# Side-chain swaps in a minibinder against LCABL_24440

The starting design was a 73-residue minibinder that laid its second and third helices against a largely helical, methionine-rich surface of the nucleoid-associated protein LCABL_24440 from Lacticaseibacillus casei. All structures and binding outcomes described here were predicted, not measured.

Target sequence: MGNMQGMMKQMQKMQKEMQAAQRELYATEFEGKSASDMVTVKFTGEKIMKDIQIKPEAIDPDDPDMLQDLIIEAVNQAMGTIDKETQDKMGKYTRGLPM

Starting design: MSPRLARELEREYERIRREILALAGRLTRFMVFPFLRWAEKFYRSARREGSLEDLREVTAAIRERLERVLAER

The predicted pose of the binder on its target:
């Protein structure tokens, strides 16, 4: 009983800390950019896109693949940054657990 | 410990584990894994003490926390 109650308090404290860290991560804005800053995207830590800015130089009607590649690059950079920050802030909550 | 009590403890643990896993699509892994870890710790403790009532109390607490986490989203 006493050990169980202490473990339950630890669970509640850890869960509250985890929720706070997640809220902080989700409130953070993350930026991704293509080569030469031709495309810039902004995401939340929840991976919701909030903004995209495309320089006119990236828009070529005769070569639409260029813009597509720049967008892919910018988005993938933002996703990598979010994943890194998520691991840095939240990774301790998953260490030692079997899948 | 009686075999009946052991089976009831295991059933309670399996039930809460399934409930947590069923929420994996609505919760991040950073929430699912800690709840799974705590459910296992509670099960091991309850099994050592032979107390089904204690296990049911903490699994009810886990359910309550899960509901609050989901409501906050």
């Amino acid at each position: 009983m006493g050990n169980m109650q202490g473990m339950m308090k630890q669970m509640q404290k850890m869960q509250k800390e985890m929720q706070a860290a997640q809220r902080e991560l989700y409130a953070t804005e993350f930026e991704g950019k293509s080569a030469s800053d031709m495309v810039t995207v902004k995401f939340t830590g929840e991976k919701i896109m909030k903004d995209i800015q495309i320089k006119p130089e990236a828009i070529d009607p005769d070569d639409p693949d260029m813009l597509q590649d720049l967008i892919i690059e910018a988005v993938n950079q933002a996703m990598g940054t979010i994943d890194k920050e998520t691991q840095d802030k939240m990774g301790k909550y998953t260490r030692g657990l079997p899948m | 410990m009686s075999p009946r009590l052991a089976r009831e403890l295991e059933r309670e643990y399996e039930r809460i584990r399934r409930e947590i896993l069923a929420l994996a699509g609505r919760l991040t892994r950073f929430m699912v894994f800690p709840f799974l870890r705590w459910a296992e710790k509670f099960y091991r403790s309850a099994r050592r003490e032979g107390s089904l009532e204690d296990l049911r109390e903490v699994t009810a607490a886990i359910r309550e926390r899960l509901e609050r986490v989901l409501a906050e989203r």

On binder helix 2, P34, W38 and F42 followed the target's M4, M7, M8, M11, M14 and M18, while F30 and F33 met its C-terminal region. Helix 3 added nonpolar contacts and hydrogen bonds to target Q15 and Q19. Each step applied two swaps to the template, the best design up to that point, and was compared with it.

## Step 1: A46L and I62L

Binder A46, on helix 2, grazed target M4, and I62, on helix 3, rested against target M11. The variant was predicted to bind far less avidly than the template and was dropped. It could not be placed reliably on the target, so no contacts explained the loss or assigned it to either swap.

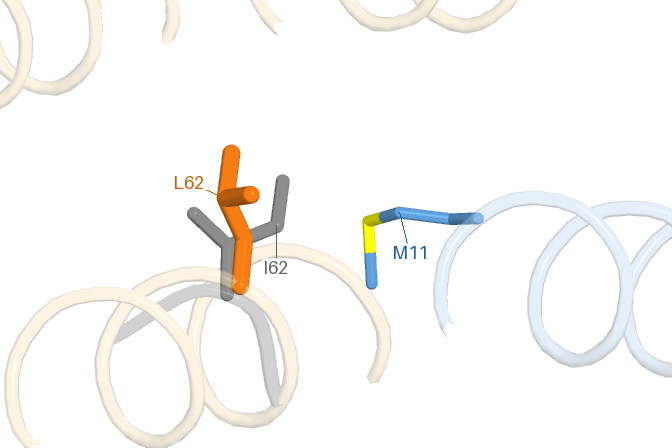
I62L is shown beside target M11, with the old side chain gray, the new one orange and the target residue blue. In every panel, a dashed line is a polar contact in that particular model; the text counts only contacts that most of the models share.

## Step 2: R37V and I62V

Binder R37, on helix 2, lay against target L97, and I62 against M11. After these swaps, computed affinity was about level with the template, which was retained. Each valine kept its predecessor's partner, although binder P34 lost target Y93. Shorter nonpolar side chains apparently sufficed for these contacts.

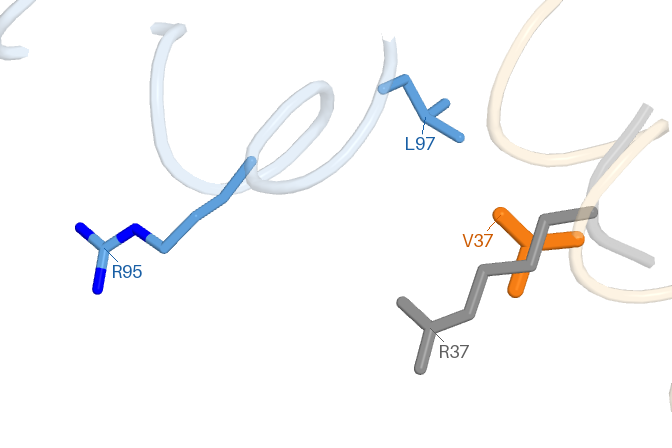
R37V is shown with target R95 and L97.

## Step 3: W38V and K41V

On helix 2, W38 covered target M7, Q10 and M11, and K41 also touched M7. In the prediction, the swaps appeared to compromise binding, and they were discarded. No dependable bound structure emerged. Valine may have been too small to replace the tryptophan ring, but the two effects were not separated.

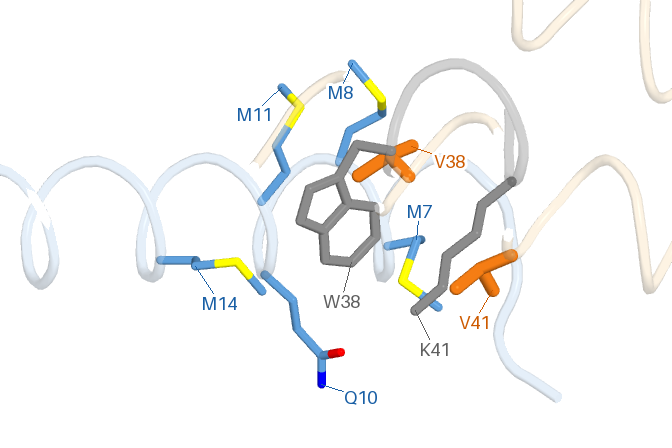
W38V and K41V are shown with target M7, M8, Q10, M11 and M14.

## Step 4: F35Y and F42L

Also on helix 2, F35 touched target Q15, while F42 sat among M4, M7, M8 and M11. This variant was expected to bind much less avidly than the template and was set aside. Its placement was too uncertain to read contacts. Removing a ring from the methionine cluster was a plausible cause, though the added hydroxyl at 35 could have contributed.

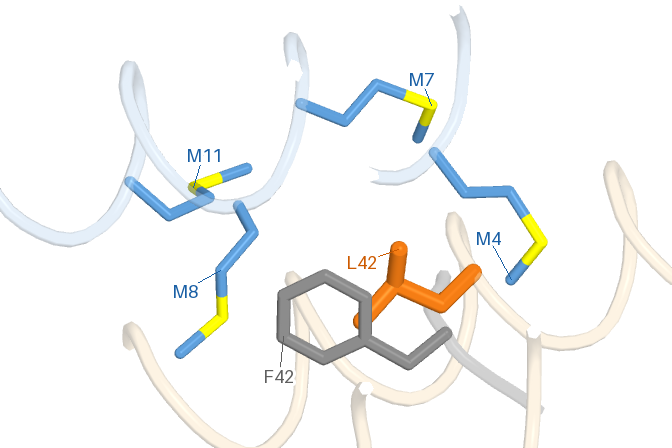
F42L is shown among target M4, M7, M8 and M11.

## Step 5: F30V and M31E

Early in helix 2, F30 contacted target T86, M90 and T94, and M31 contacted M18 and Q19. After the swaps, the binder showed a predicted loss in affinity, and the template stood. Without a trustworthy model of the complex, the loss could not be traced to the smaller side chain, the new charge or their combination.

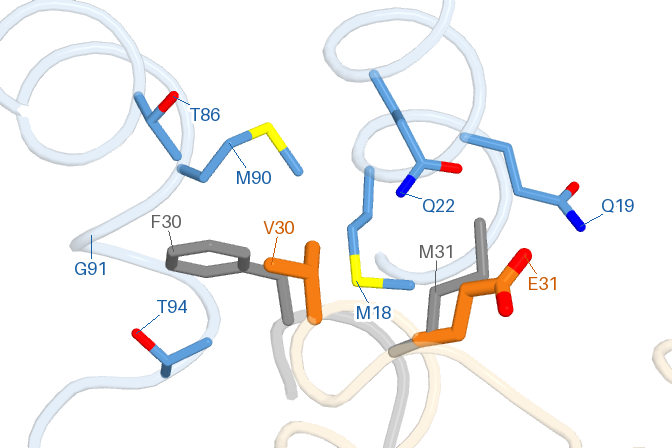
F30V and M31E are shown with target M18, Q19, Q22, T86, M90 and T94.

## Step 6: M31E and F33D

Binder M31 lay against target M18 and Q19, and nearby F33 against T94, L97 and M99. As modelled, the pair appeared to boost binding, and the variant became the template.

E31 kept the methionine's contacts and added hydrogen bonds to target Q19 and Q22, while D33 touched T94 and R95. Binder R37 lost target L97, and E72 its bond to Q19. Glutamate probably suited the site because its methylenes can pack while its carboxylate accepts bonds from glutamine amides. Aspartate may also have benefited from the positive charge of target R95.

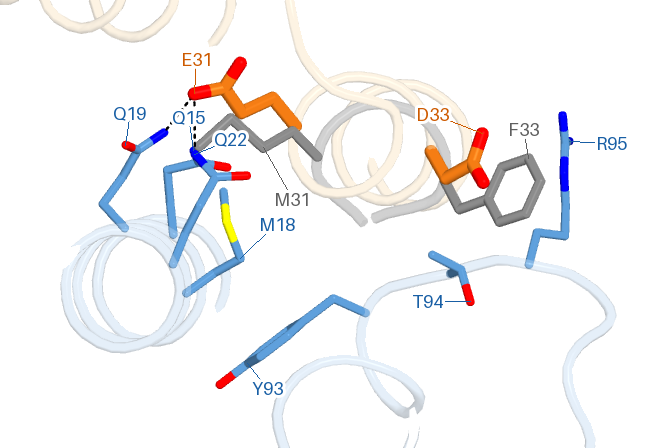
M31E and F33D are shown with target M18, Q19, Q22, T94 and R95.

## Step 7: E31T and W38F

Binder E31 touched target M18 and bonded to Q19 and Q22, and W38 now spanned M7, Q10, M11 and M14. The variant was predicted to bind less avidly than the template and was not kept. T31 retained only M18, and both F38 and binder S45 were out of contact with M7. Each replacement seemed to lack the necessary reach.

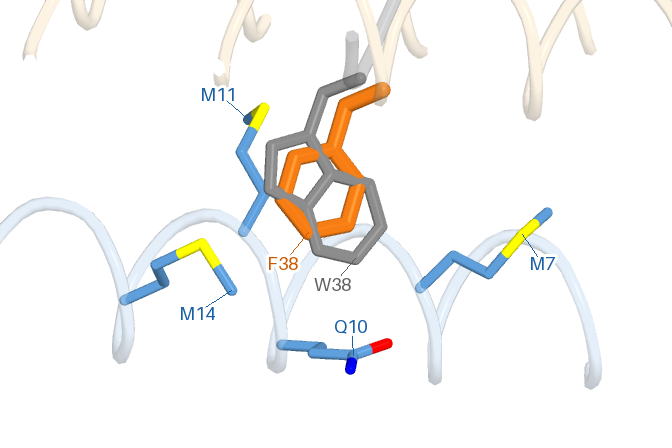
W38F is shown with target M7, Q10, M11 and M14.

## Step 8: P34F and V58G

In this template, P34 on helix 2 touched only target Y93, and V58 on helix 3 met M4 and M8. After the swaps, the binder showed a computed gain in affinity, and both were carried forward.

F34 reached target M11, M14, Q15, M18 and Y93, whereas G58 only brushed M4 and M8. Binder F30, E57 and R65 gained target Y26, M8 and M11, respectively, while a few other contacts lapsed. The ring probably filled nonpolar space that proline had left open, and removing proline may have steadied the helix, although neither swap was tested alone.

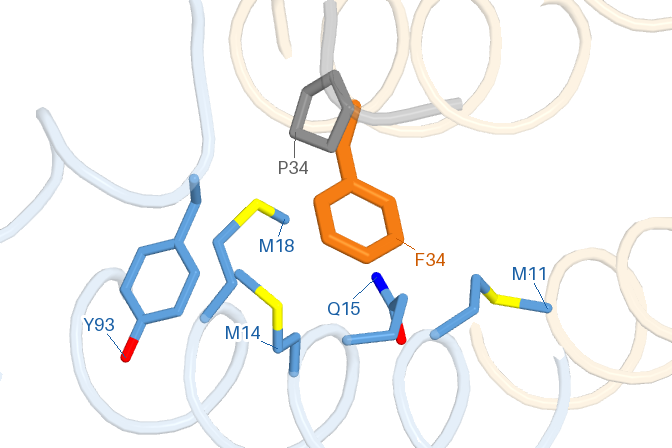
P34F is shown with target M11, M14, Q15, M18 and Y93.

## Step 9: F35I and R37K

Binder F35 touched target Q15, and R37 now hydrogen-bonded to the backbone of T94. The swaps appeared neutral in the prediction, leaving the template unchanged. I35 only skimmed target M11, while K37 bonded to the backbone of K92 and T94. Lysine presumably stood in for arginine as a hydrogen-bond donor.

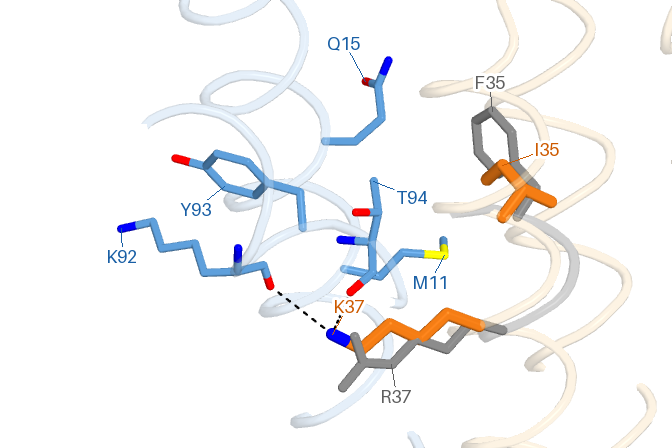
R37K and F35I are shown with target M11, Q15, K92, Y93 and T94.

## Step 10: F34I and R65T

Binder F34 occupied the patch around target M14. On helix 3, R65 bonded to Q15 and touched M11, Q12 and the like-charged K16. The variant was expected to bind less avidly than the template and was dropped. I34 reached only M14 and M18, T65 touched Q15 without bonding, and binder E31 lost its bond to Q22. Both shorter, β-branched residues may have contributed.

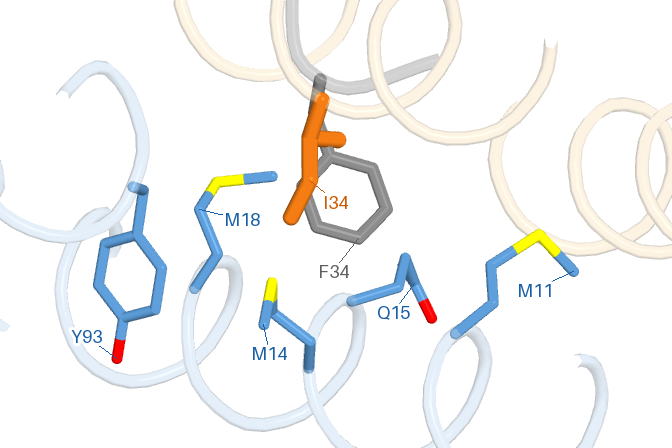
F34I is shown with target M11, M14, Q15, M18 and Y93.

## Step 11: E57I and E72Y

On helix 3, E57 bonded to target Q5 and touched M8, while E72 by now only grazed R23. After the swaps, predicted affinity roughly matched that of the template, which stayed. I57 met target M4 instead, and Y72 found no lasting partner, suggesting that neither glutamate was essential.

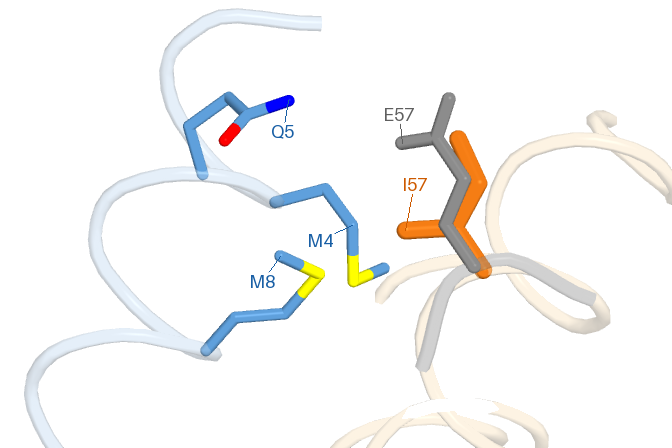
E57I is shown with target M4, Q5 and M8.

## Step 12: F35A and K41R

Binder F35 rested on target Q15, and K41 made only glancing contact with M7. By computation, the swaps appeared to make little difference to binding, and they were not adopted. A35 had no persistent contact, and R41 remained as marginal as the lysine. The ring at 35 therefore seemed dispensable.

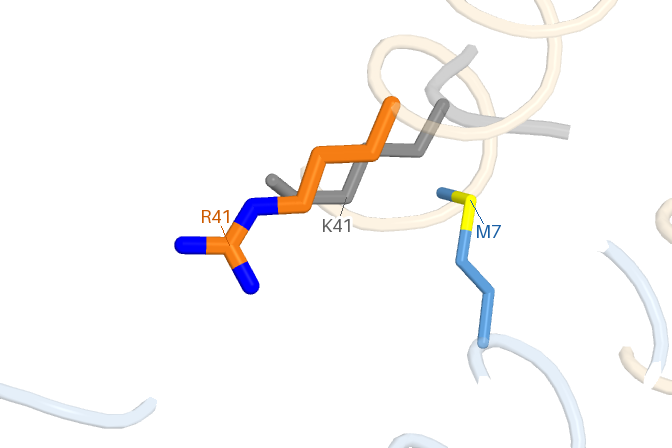
K41R is shown beside target M7.

## Step 13: F30V and A61F

Binder F30 contacted target Q22, Y26, T86, M90 and T94, and A61 on helix 3 touched M8. The variant was predicted to bind about as well as the template, which was kept. V30 met only M18 and M90, but F61 spread over M8, M11 and Q12. The added ring may have offset the removed one, which would fit the predicted loss in step 5, where V30 had no such help.

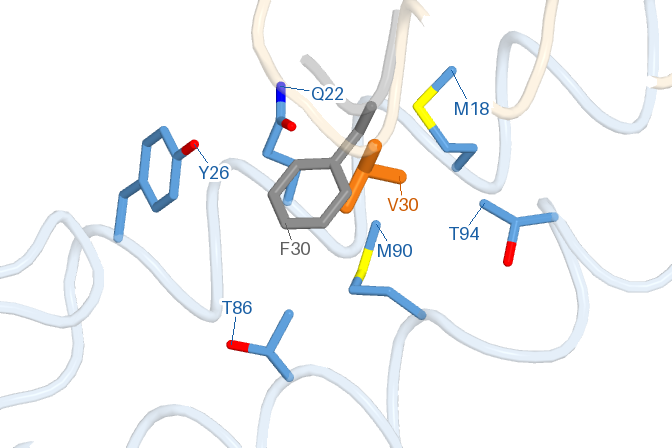
F30V is shown with target M18, Q22, Y26, T86, M90 and T94.

## Step 14: T28Y and A46W

Binder T28, in the loop before helix 2, hydrogen-bonded to target Q22, and A46 scarcely reached M4. After the swaps, the binder showed a modelled loss in affinity, and both were discarded. Y28 lay against Q22 and Y26 without the bond, W46 found no stable partner, and binder E31 lost its bonds to Q19 and Q22. Disruption of this polar network was a likely cause, though bulk at 46 also accompanied the decline in step 1.

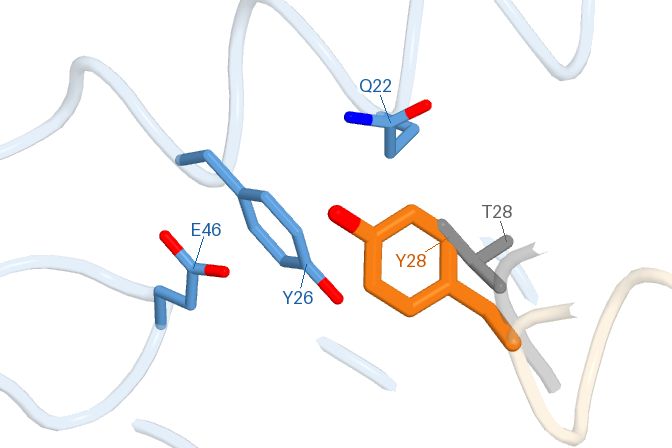
T28Y is shown with target Q22, Y26 and E46.

## Step 15: F34L and V69S

Binder F34 contacted target M11, M14, Q15, M18 and Y93, and V69 on helix 3 touched Q19. In the model, these swaps appeared to weaken binding, so the template remained. L34 missed M11 and Y93, and although S69 bonded to Q15, binder E31 lost its glutamine bonds. Leucine apparently could not span the patch as the flat ring had.

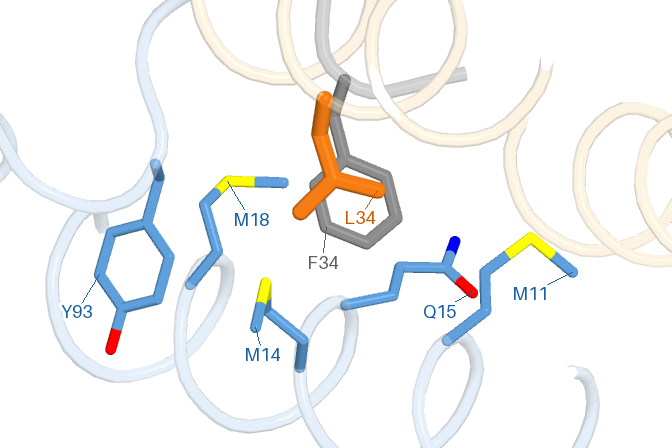
F34L is shown with target M11, M14, Q15, M18 and Y93.

## Step 16: E31S and F42I

Binder E31 engaged target M18, Q19 and Q22, and F42 sat among M4, M7, M8 and M11. The variant was expected to bind less avidly than the template and was set aside. S31 kept only a bond to Q19, I42 lost M11, and binder W38 lost M7 and Q10. Reduced reach at either position could account for the result, in line with steps 4 and 7.

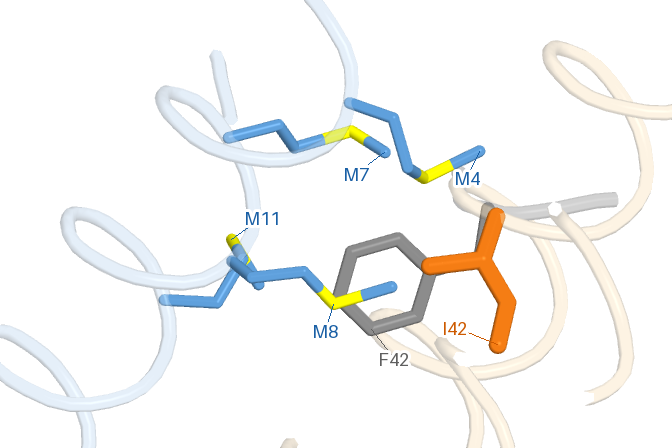
F42I is shown among target M4, M7, M8 and M11.

## Step 17: R29A and F34L

Binder R29, early in helix 2, lightly touched target T86, L97 and P98, while F34 bridged the methionines and Y93. After the swaps, computed affinity fell below that of the template, which was retained. A29 had no consistent contact, L34 again missed M11 and Y93, and binder E31 again lost its hydrogen bonds. The resemblance to step 15 pointed to F34L without isolating it.

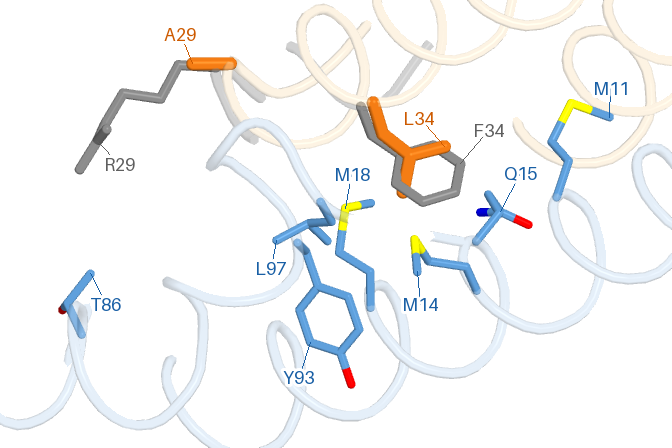
F34L and R29A are shown with target M11, M14, Q15, M18, T86, Y93 and L97.

## The design carrying M31E, F33D, P34F and V58G

The best design overall came from step 8 and was predicted to bind far better than the start, with a confidently modelled interface.

Final sequence: MSPRLARELEREYERIRREILALAGRLTRFEVDFFLRWAEKFYRSARREGSLEDLREGTAAIRERLERVLAER

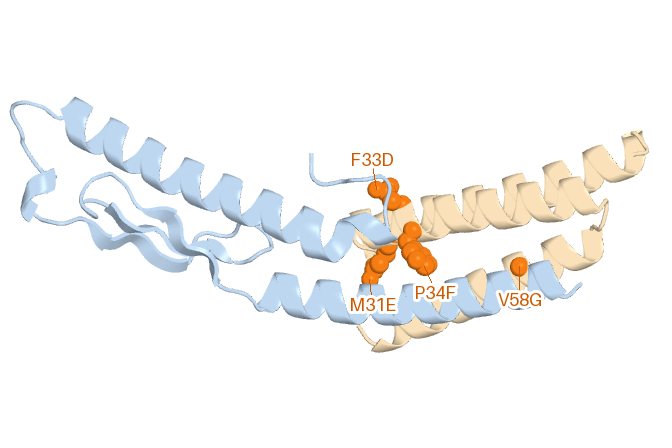
The whole final complex is shown with the target pale blue, the binder pale orange and the side chains that differ from the start as orange spheres.

## What the predictions favored

The predictions favored aromatic side chains along binder helix 2, at F34, W38 and F42, probably because flexible methionines pack well around broad rings. F30 extended this surface to target Y26 and M90, although valine was tolerated there alongside F61. At the polar edge, the preferred arrangement had E31 and T28 bonding to the target's glutamines, R65 bonding to target Q15, and D33 beside target T94. Binder positions 35, 37, 41, 57 and 72 each accepted at least one substitution with little predicted change.

Because the swaps came in pairs, the cautions are inferences. The predictions argued against smaller side chains at binder positions 34, 38 and 42, short polar replacements for E31 or R65, bulk at 46, and changes that broke the hydrogen bonds to target Q19 and Q22.